The target is the thioredoxin domain of protein disulfide isomerase-like 1-5 from Arabidopsis thaliana.

Target sequence: LLESDPSPNSIEEFCSGLAHGTVSRYYRSEPVPDNENASIVTVVGKTFDGLVLNSRENVLLEVHTPWCVNCEALSKQIEKLAKHFKGFENLVFARIDASANEHTKLQVDDKYPIILLYKSGEKEKPLKLSTKLSAKDIAVFINEELL

Starting minibinder: SLAEMALVLQNYLAHLARILDMGAKRLEFLKEMEEEELKENGGKESPAAIRKKYRKKIKKMEKAFMKVLGEAFEEYKAKMEAAIAAS

Predicted structure:
């Protein structure tokens, strides 16, 4: 029972409420994973605020789906980049599955994979990187943006 | 309770709609890429080879989608069983 509001009287009322947005909706997240010792942090809906938006770190975020063509190749490139930048204290490499995780500040796109750079202090304006860039080009870009 | 069961159903339908929308957009994207490659191909590959390549990409996408849809349904069943048991 919905203690604050009367229950819908019929299936038609419930379906109408869903269609018109008067029934609240659940924002999806995968269970929070163990990121201990991970070179690439796995972000989920529940951790997006803490690990990306409210983090003081610069975050390079790969957004992918299970049906993404080339996501494996990109993930391997991102792993190489994470190893290259291992000594950088203010840069985190991360990934999130857009099919299983939702967040109000993470827009759905129809052209995955997507690479976003969330700069410390500029989290509201992430930079979208071309996925056609080589790992070397991305590394140059990171150096130029973060010094 | 009935309210819990309604919420479980609502969340499943919203998730399913989101997955299906993402799939439709991905399929449209693949068809657009196929058309571009057919127009811009300077004889590197036959049109038949290009179409076969994209049929393989679409089939792979469909398999990934079916897996995700199946996982969503199993989650729904488990949550609905729990909502019924809590009544």
């Amino acid at each position: 029972l919905l203690e604050s509001d009367p229950s819908p009287n019929s299936i038609e009322e419930f379906c109408s409420g869903l269609a018109h947005g008067t029934v609240s909706r659940y924002y999806r997240s995968e269970p929070v994973p163990d990121n201990e010792n991970a070179s690439i942090v796995t972000v989920v809906g529940k951790t997006f605020d803490g690990l990306v938006l409210n983090s003081r770190e610069n975050v390079l975020l790969e957004v992918h789906t299970p049906w993404c063509v080339n996501c494996e190749a990109l993930s391997k490139q991102i792993e190489k980049l994470a190893k290259h930048f291992k000594g950088f204290e203010n840069l985190v490499f991360a990934r999130i599955d857009a099919s299983a995780n939702e967040h109000t500040k993470l827009q759905v796109d129809d052209k995955y994979p997507i690479i976003l750079l969330y700069k410390s202090g500029e989290k509201e304006k992430p930079l979208k990187l071309s996925t056609k860039l080589s790992a070397k080009d991305i590394a140059v870009f990171i150096n130029e943006e973060l010094l | 309770s009935l309210a819990e069961m309604a919420l479980v159903l609502q969340n499943y339908l919203a998730h399913l709609a989101r997955i299906l929308d993402m799939g439709a957009k991905r399929l449209e994207f693949l068809k657009e890429m196929e058309e571009e490659e057919l127009k811009e191909n300077g004889g590197k590959e036959s049109p038949a080879a290009i179409r076969k390549k994209y049929r393989k990409k679409i089939k792979k996408m469909e398999k990934a989608f079916m897996k995700v849809l199946g996982e969503a349904f199993e989650e729904y069943k488990a949550k609905m069983e729990a909502a019924i048991a809590a009544s």

Nothing here rests on a measured affinity: the structures and the outcomes are all computed predictions.

The first mutant makes the swaps F65W and V68M in helix 2 and is predicted to weaken binding greatly. In the starting design, binder Phe65 and Val68 both lie against target Trp67, and Val68 also meets target Pro66. The mutant cannot be placed reliably on the target. Bulkier side chains may crowd this loop, though neither swap can be blamed alone. The start remains the template, the best design so far and the parent of the next mutant.

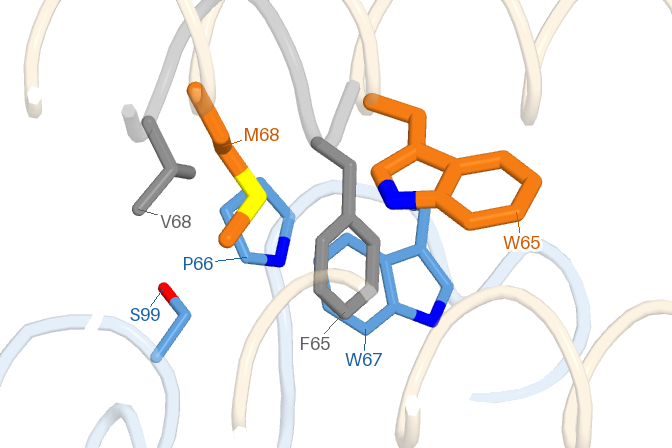
F65W and V68M near target Pro66, Trp67 and Ser99, with old side chains in gray, new ones in orange and target residues in blue. Each close-up shows one of several predicted models, with close polar atoms joined by dashes; the text follows the consensus of the predictions, so the two can differ.

Pairing A6G with R18K in helix 1 gives a predicted loss. Template Ala6 touches target Phe14, while template Arg18 forms a salt bridge with target Glu102 and a hydrogen bond to the backbone of target Ala98. With no dependable model of this complex, the cause is open: glycine may loosen the helix, and lysine offers fewer hydrogen-bonding directions than arginine.

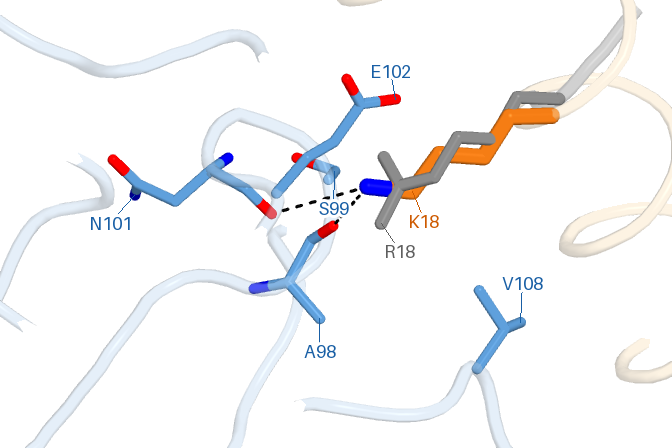
R18K beside target Ala98, Ser99 and Glu102.

The R26K and A64G mutant is expected to be a weaker binder. In the template, Arg26 on helix 1 and Ala64 on helix 2 both rest against target Trp67. The mutant's placement is uncertain, but trimming either side chain could leave that indole ring less covered.

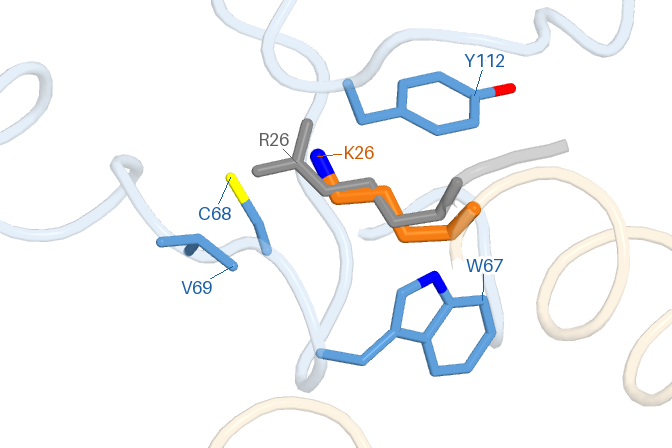
R26K with target Trp67, Cys68, Val69 and Tyr112.

H15W, in helix 1, is predicted to destabilize the complex. Binder His15 lies along target Arg28 and hydrogen-bonds to it. Tryptophan is larger and lacks histidine's acceptor nitrogen, which may explain the result, although no trustworthy bound arrangement emerges to confirm it.

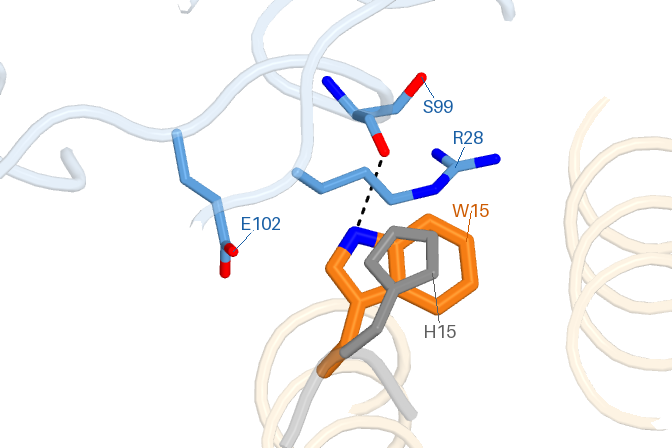
H15W near target Arg28, Ser99 and Glu102.

N11Q, a turn earlier on the same helix, is predicted to strengthen binding. Binder Asn11 contacts target Tyr26 and hydrogen-bonds to its backbone. Gln11 keeps the contact without that bond, while binder Arg18 picks up a hydrogen bond to the backbone of target Ser99. The longer side chain may let the helix settle more favorably. This mutant becomes the template.

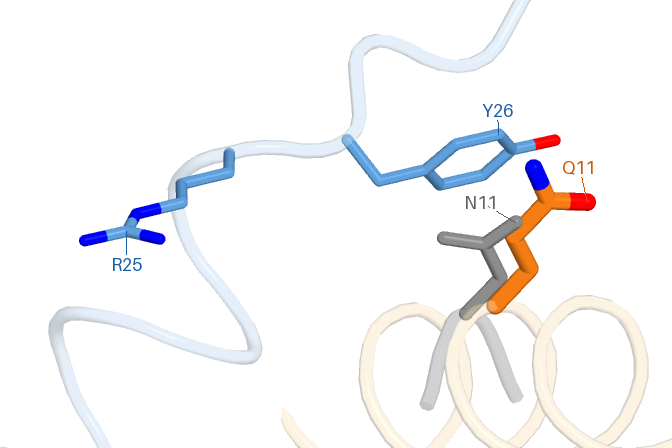
N11Q beside target Arg25 and Tyr26.

Combining R18V and L30V in helix 1 brings a large predicted loss. Template Arg18 ties together target Ala98, Ser99 and Glu102, whereas template Leu30 makes no consistent contact. The mutant has no reliable docked position. Valine can supply neither arginine's charge nor its side-chain hydrogen bonds, so R18V is the likelier cause, though it is not tested alone.

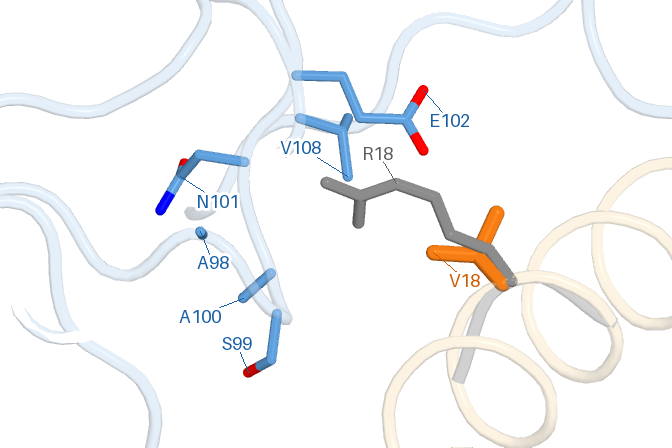
R18V, laid onto the earlier design's pose, near target Ala98, Ser99 and Glu102.

Q11R is predicted to stabilize the complex. Binder Arg11 sits against target Tyr26 just as glutamine does, so the contacts do not explain the gain. In general, arginine's long chain and flat cationic tip suit an aromatic neighbor. Arg11 passes into the template.

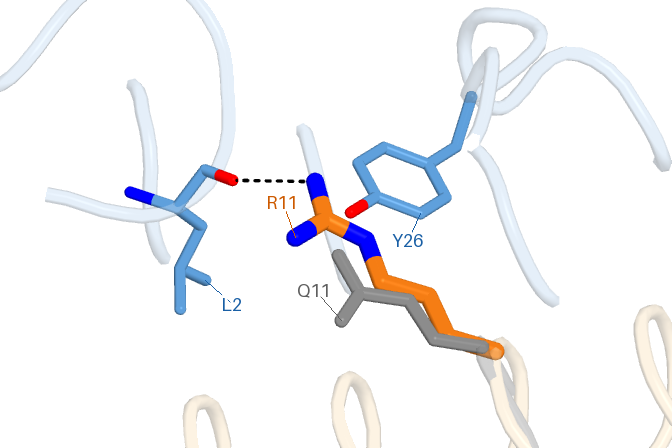
Q11R with target Leu2 and Tyr26, the old binder laid onto the new pose.

R18K together with K57E is predicted to weaken binding. Binder Lys18 keeps the salt bridge to target Glu102 and the bond to target Ala98, but drops the bond to target Ser99. Binder position 57, in helix 2, only grazes target Val69 with either charge. New contacts from binder Arg26, Met61 and Ala64 to target Val69, Trp67 and Pro66, respectively, do not compensate. Charge alone may be insufficient at position 18, though K57E could contribute.

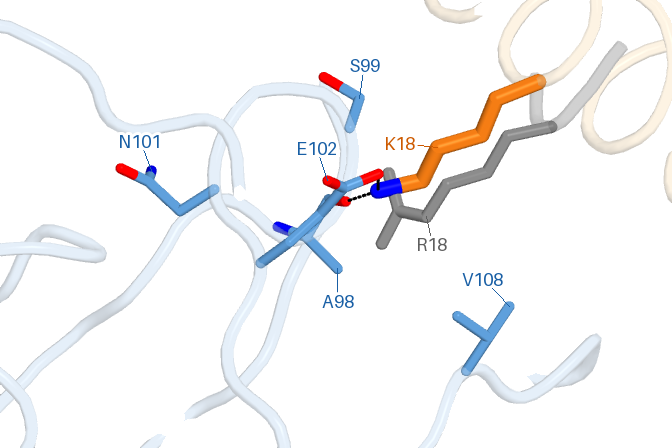
R18K among target Ala98, Ser99, Asn101 and Glu102.

With R18Y alone, the mutant is expected to be a much weaker binder. Binder Tyr18 still hydrogen-bonds to the backbone of target Ala98 and touches target Ser99 and Glu102, but the salt bridge and the Ser99 hydrogen bond are gone. Filling the space is apparently not enough at this acidic site.

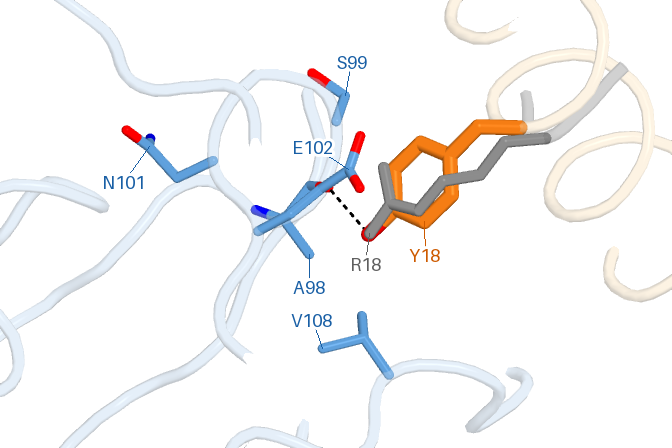
R18Y beside target Ala98, Ser99 and Glu102.

The swaps R11Q and R26F yield a large predicted gain. Binder position 11 stays against target Tyr26. Binder Arg26, which in the template touches target Trp67 and hydrogen-bonds to the backbone of target Tyr112, gives way to a ring nestled among target Trp67, Cys68 and Tyr112. Binder Met61 also regains contact with Trp67. Since this mutant differs from the earlier N11Q template only by R26F, the gain can be assigned to phenylalanine, probably because it suits this largely aromatic patch. Both swaps carry forward.

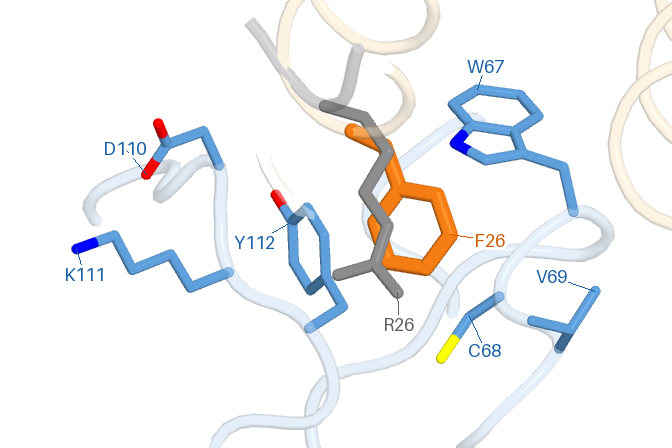
R26F with target Trp67, Cys68, Val69 and Tyr112.

E4S with Q10V leaves predicted binding essentially unchanged. Near the start of helix 1, binder position 4 makes no lasting contact as either residue, and binder Val10 touches target Phe14 as Gln10 does. These positions seem tolerant, and the template is kept.

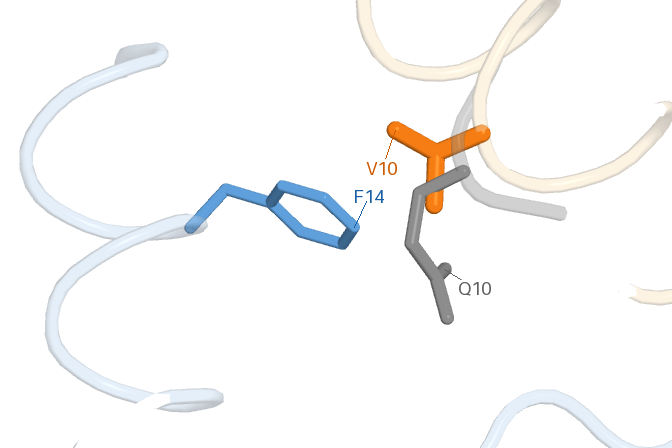
Q10V next to target Phe14.

I19Q plus F29N, both in helix 1, is predicted to destabilize the complex severely. Binder Ile19 leans on target Trp67, whereas Gln19 merely brushes target Arg28 and Ser99. Binder Asn29 still meets target Lys111. Elsewhere, binder Phe26 trades target Tyr112 for Val69, binder Arg18 loses its bond to target Ser99, and binder Lys60 parts from Val69. Replacing two hydrophobic side chains with amides seems to unsettle the wider interface, but their shares cannot be separated.

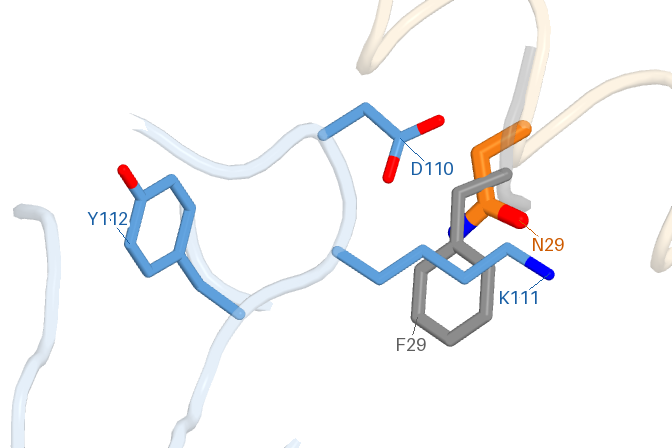
F29N near target Asp110, Lys111 and Tyr112.

The helix 1 pair A6N and G23F comes out as a predicted loss. Binder Asn6 gives up alanine's contact with target Phe14, while binder Phe23 presses against target Trp67, which glycine hardly reaches. Either the lost contact or crowding around the tryptophan could be responsible.

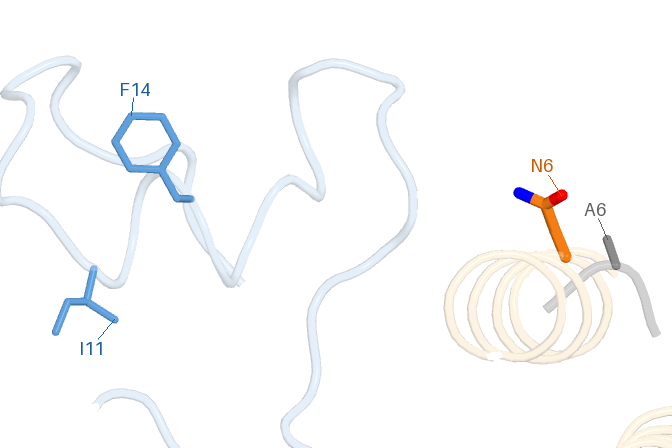
A6N with target Ile11 and Phe14.

F29Y is predicted to strengthen binding. Binder Tyr29 keeps phenylalanine's contact with target Lys111, binder Glu32 gains a salt bridge to that lysine, and binder Phe26 reaches target Val69. These changes appear to outweigh binder Ala6 leaving target Phe14 and binder Asp21 approaching the like-charged target Asp110. A ring with a polar tip may suit this charged loop. Tyr29 joins the template.

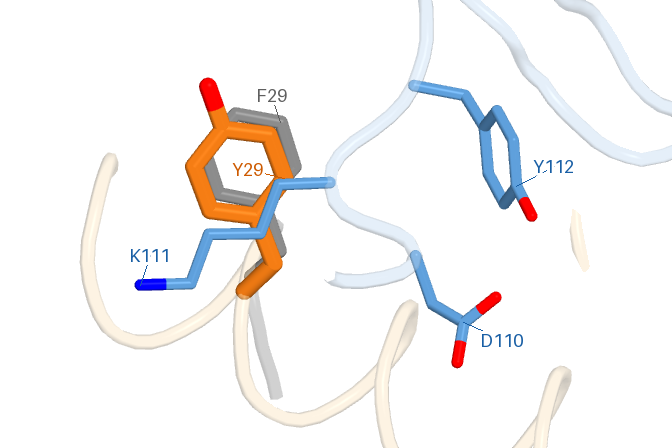
F29Y beside target Asp110, Lys111 and Tyr112.

The G23E mutant is expected to be a weaker binder. Like glycine, binder Glu23 only skims target Trp67, and binder Phe26 loses its contact with target Val69. An added side chain here may disturb the neighboring packing while offering little in return.

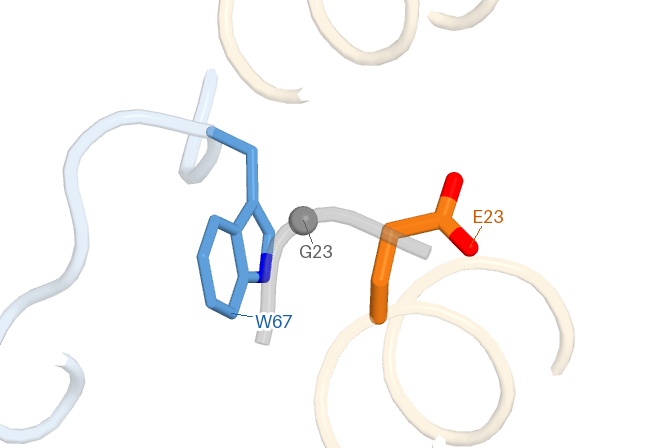
G23E near target Trp67.

Q11W results in a predicted loss. Binder Trp11 lies against target Arg28 instead of Tyr26. The rigid indole may not fit where flexible glutamine and arginine do, and the template keeps Gln11.

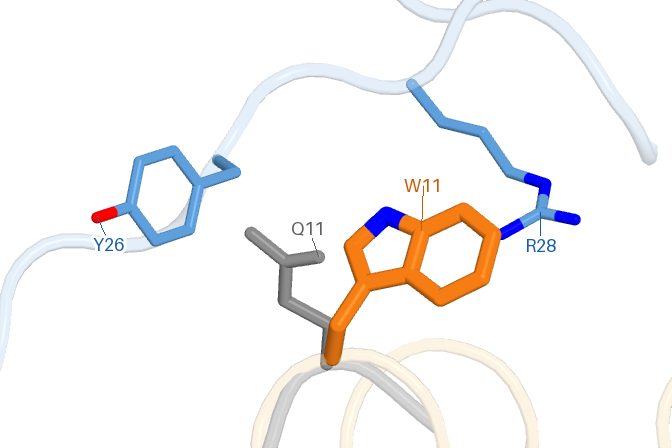
Q11W with target Tyr26 and Arg28, the old binder laid onto the new pose.

The best design overall is the template produced by F29Y. It differs from the start by N11Q, R26F and F29Y, is expected to be a much stronger binder, and has a confidently modelled interface.

Final sequence: SLAEMALVLQQYLAHLARILDMGAKFLEYLKEMEEEELKENGGKESPAAIRKKYRKKIKKMEKAFMKVLGEAFEEYKAKMEAAIAAS

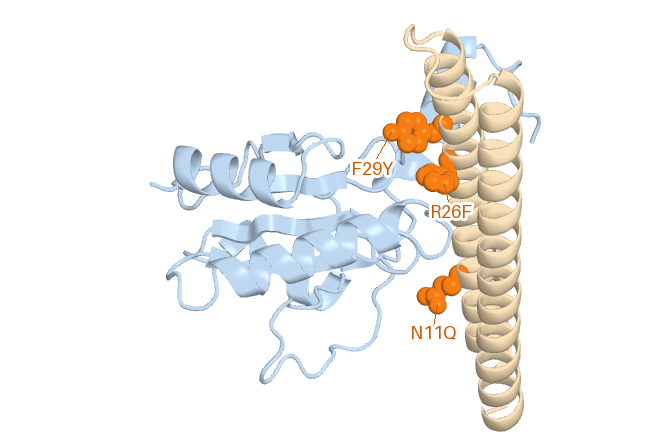
The whole final complex, with the target in pale blue, the binder in pale orange and side chains that differ from the start as orange spheres.

The predictions favor a binder that surrounds target Trp67 with hydrophobic side chains: Ile19, Met22 and Phe26 from helix 1, and Met61, Ala64, Phe65 and Val68 from helix 2. Phenylalanine at binder position 26, spanning target Trp67 and Tyr112, gives the clearest predicted gain. Binder position 18 does best with arginine, which pairs with target Glu102 while bonding to the target backbone at Ala98 and Ser99. Around this core, the models prefer binder Tyr29 against target Lys111, binder His15 against target Arg28, and a long, flexible residue at binder position 11 against target Tyr26. Arginine outranks glutamine there in the direct comparison, but is untested alongside Phe26.

The predictions argue against replacing binder Arg18, placing tryptophan at binder positions 11 or 15, or putting glutamate at 23. Less certainly, because the evidence comes from paired swaps, they also disfavor phenylalanine at 23, extra bulk at 65 and 68, and amides at 19 and 29.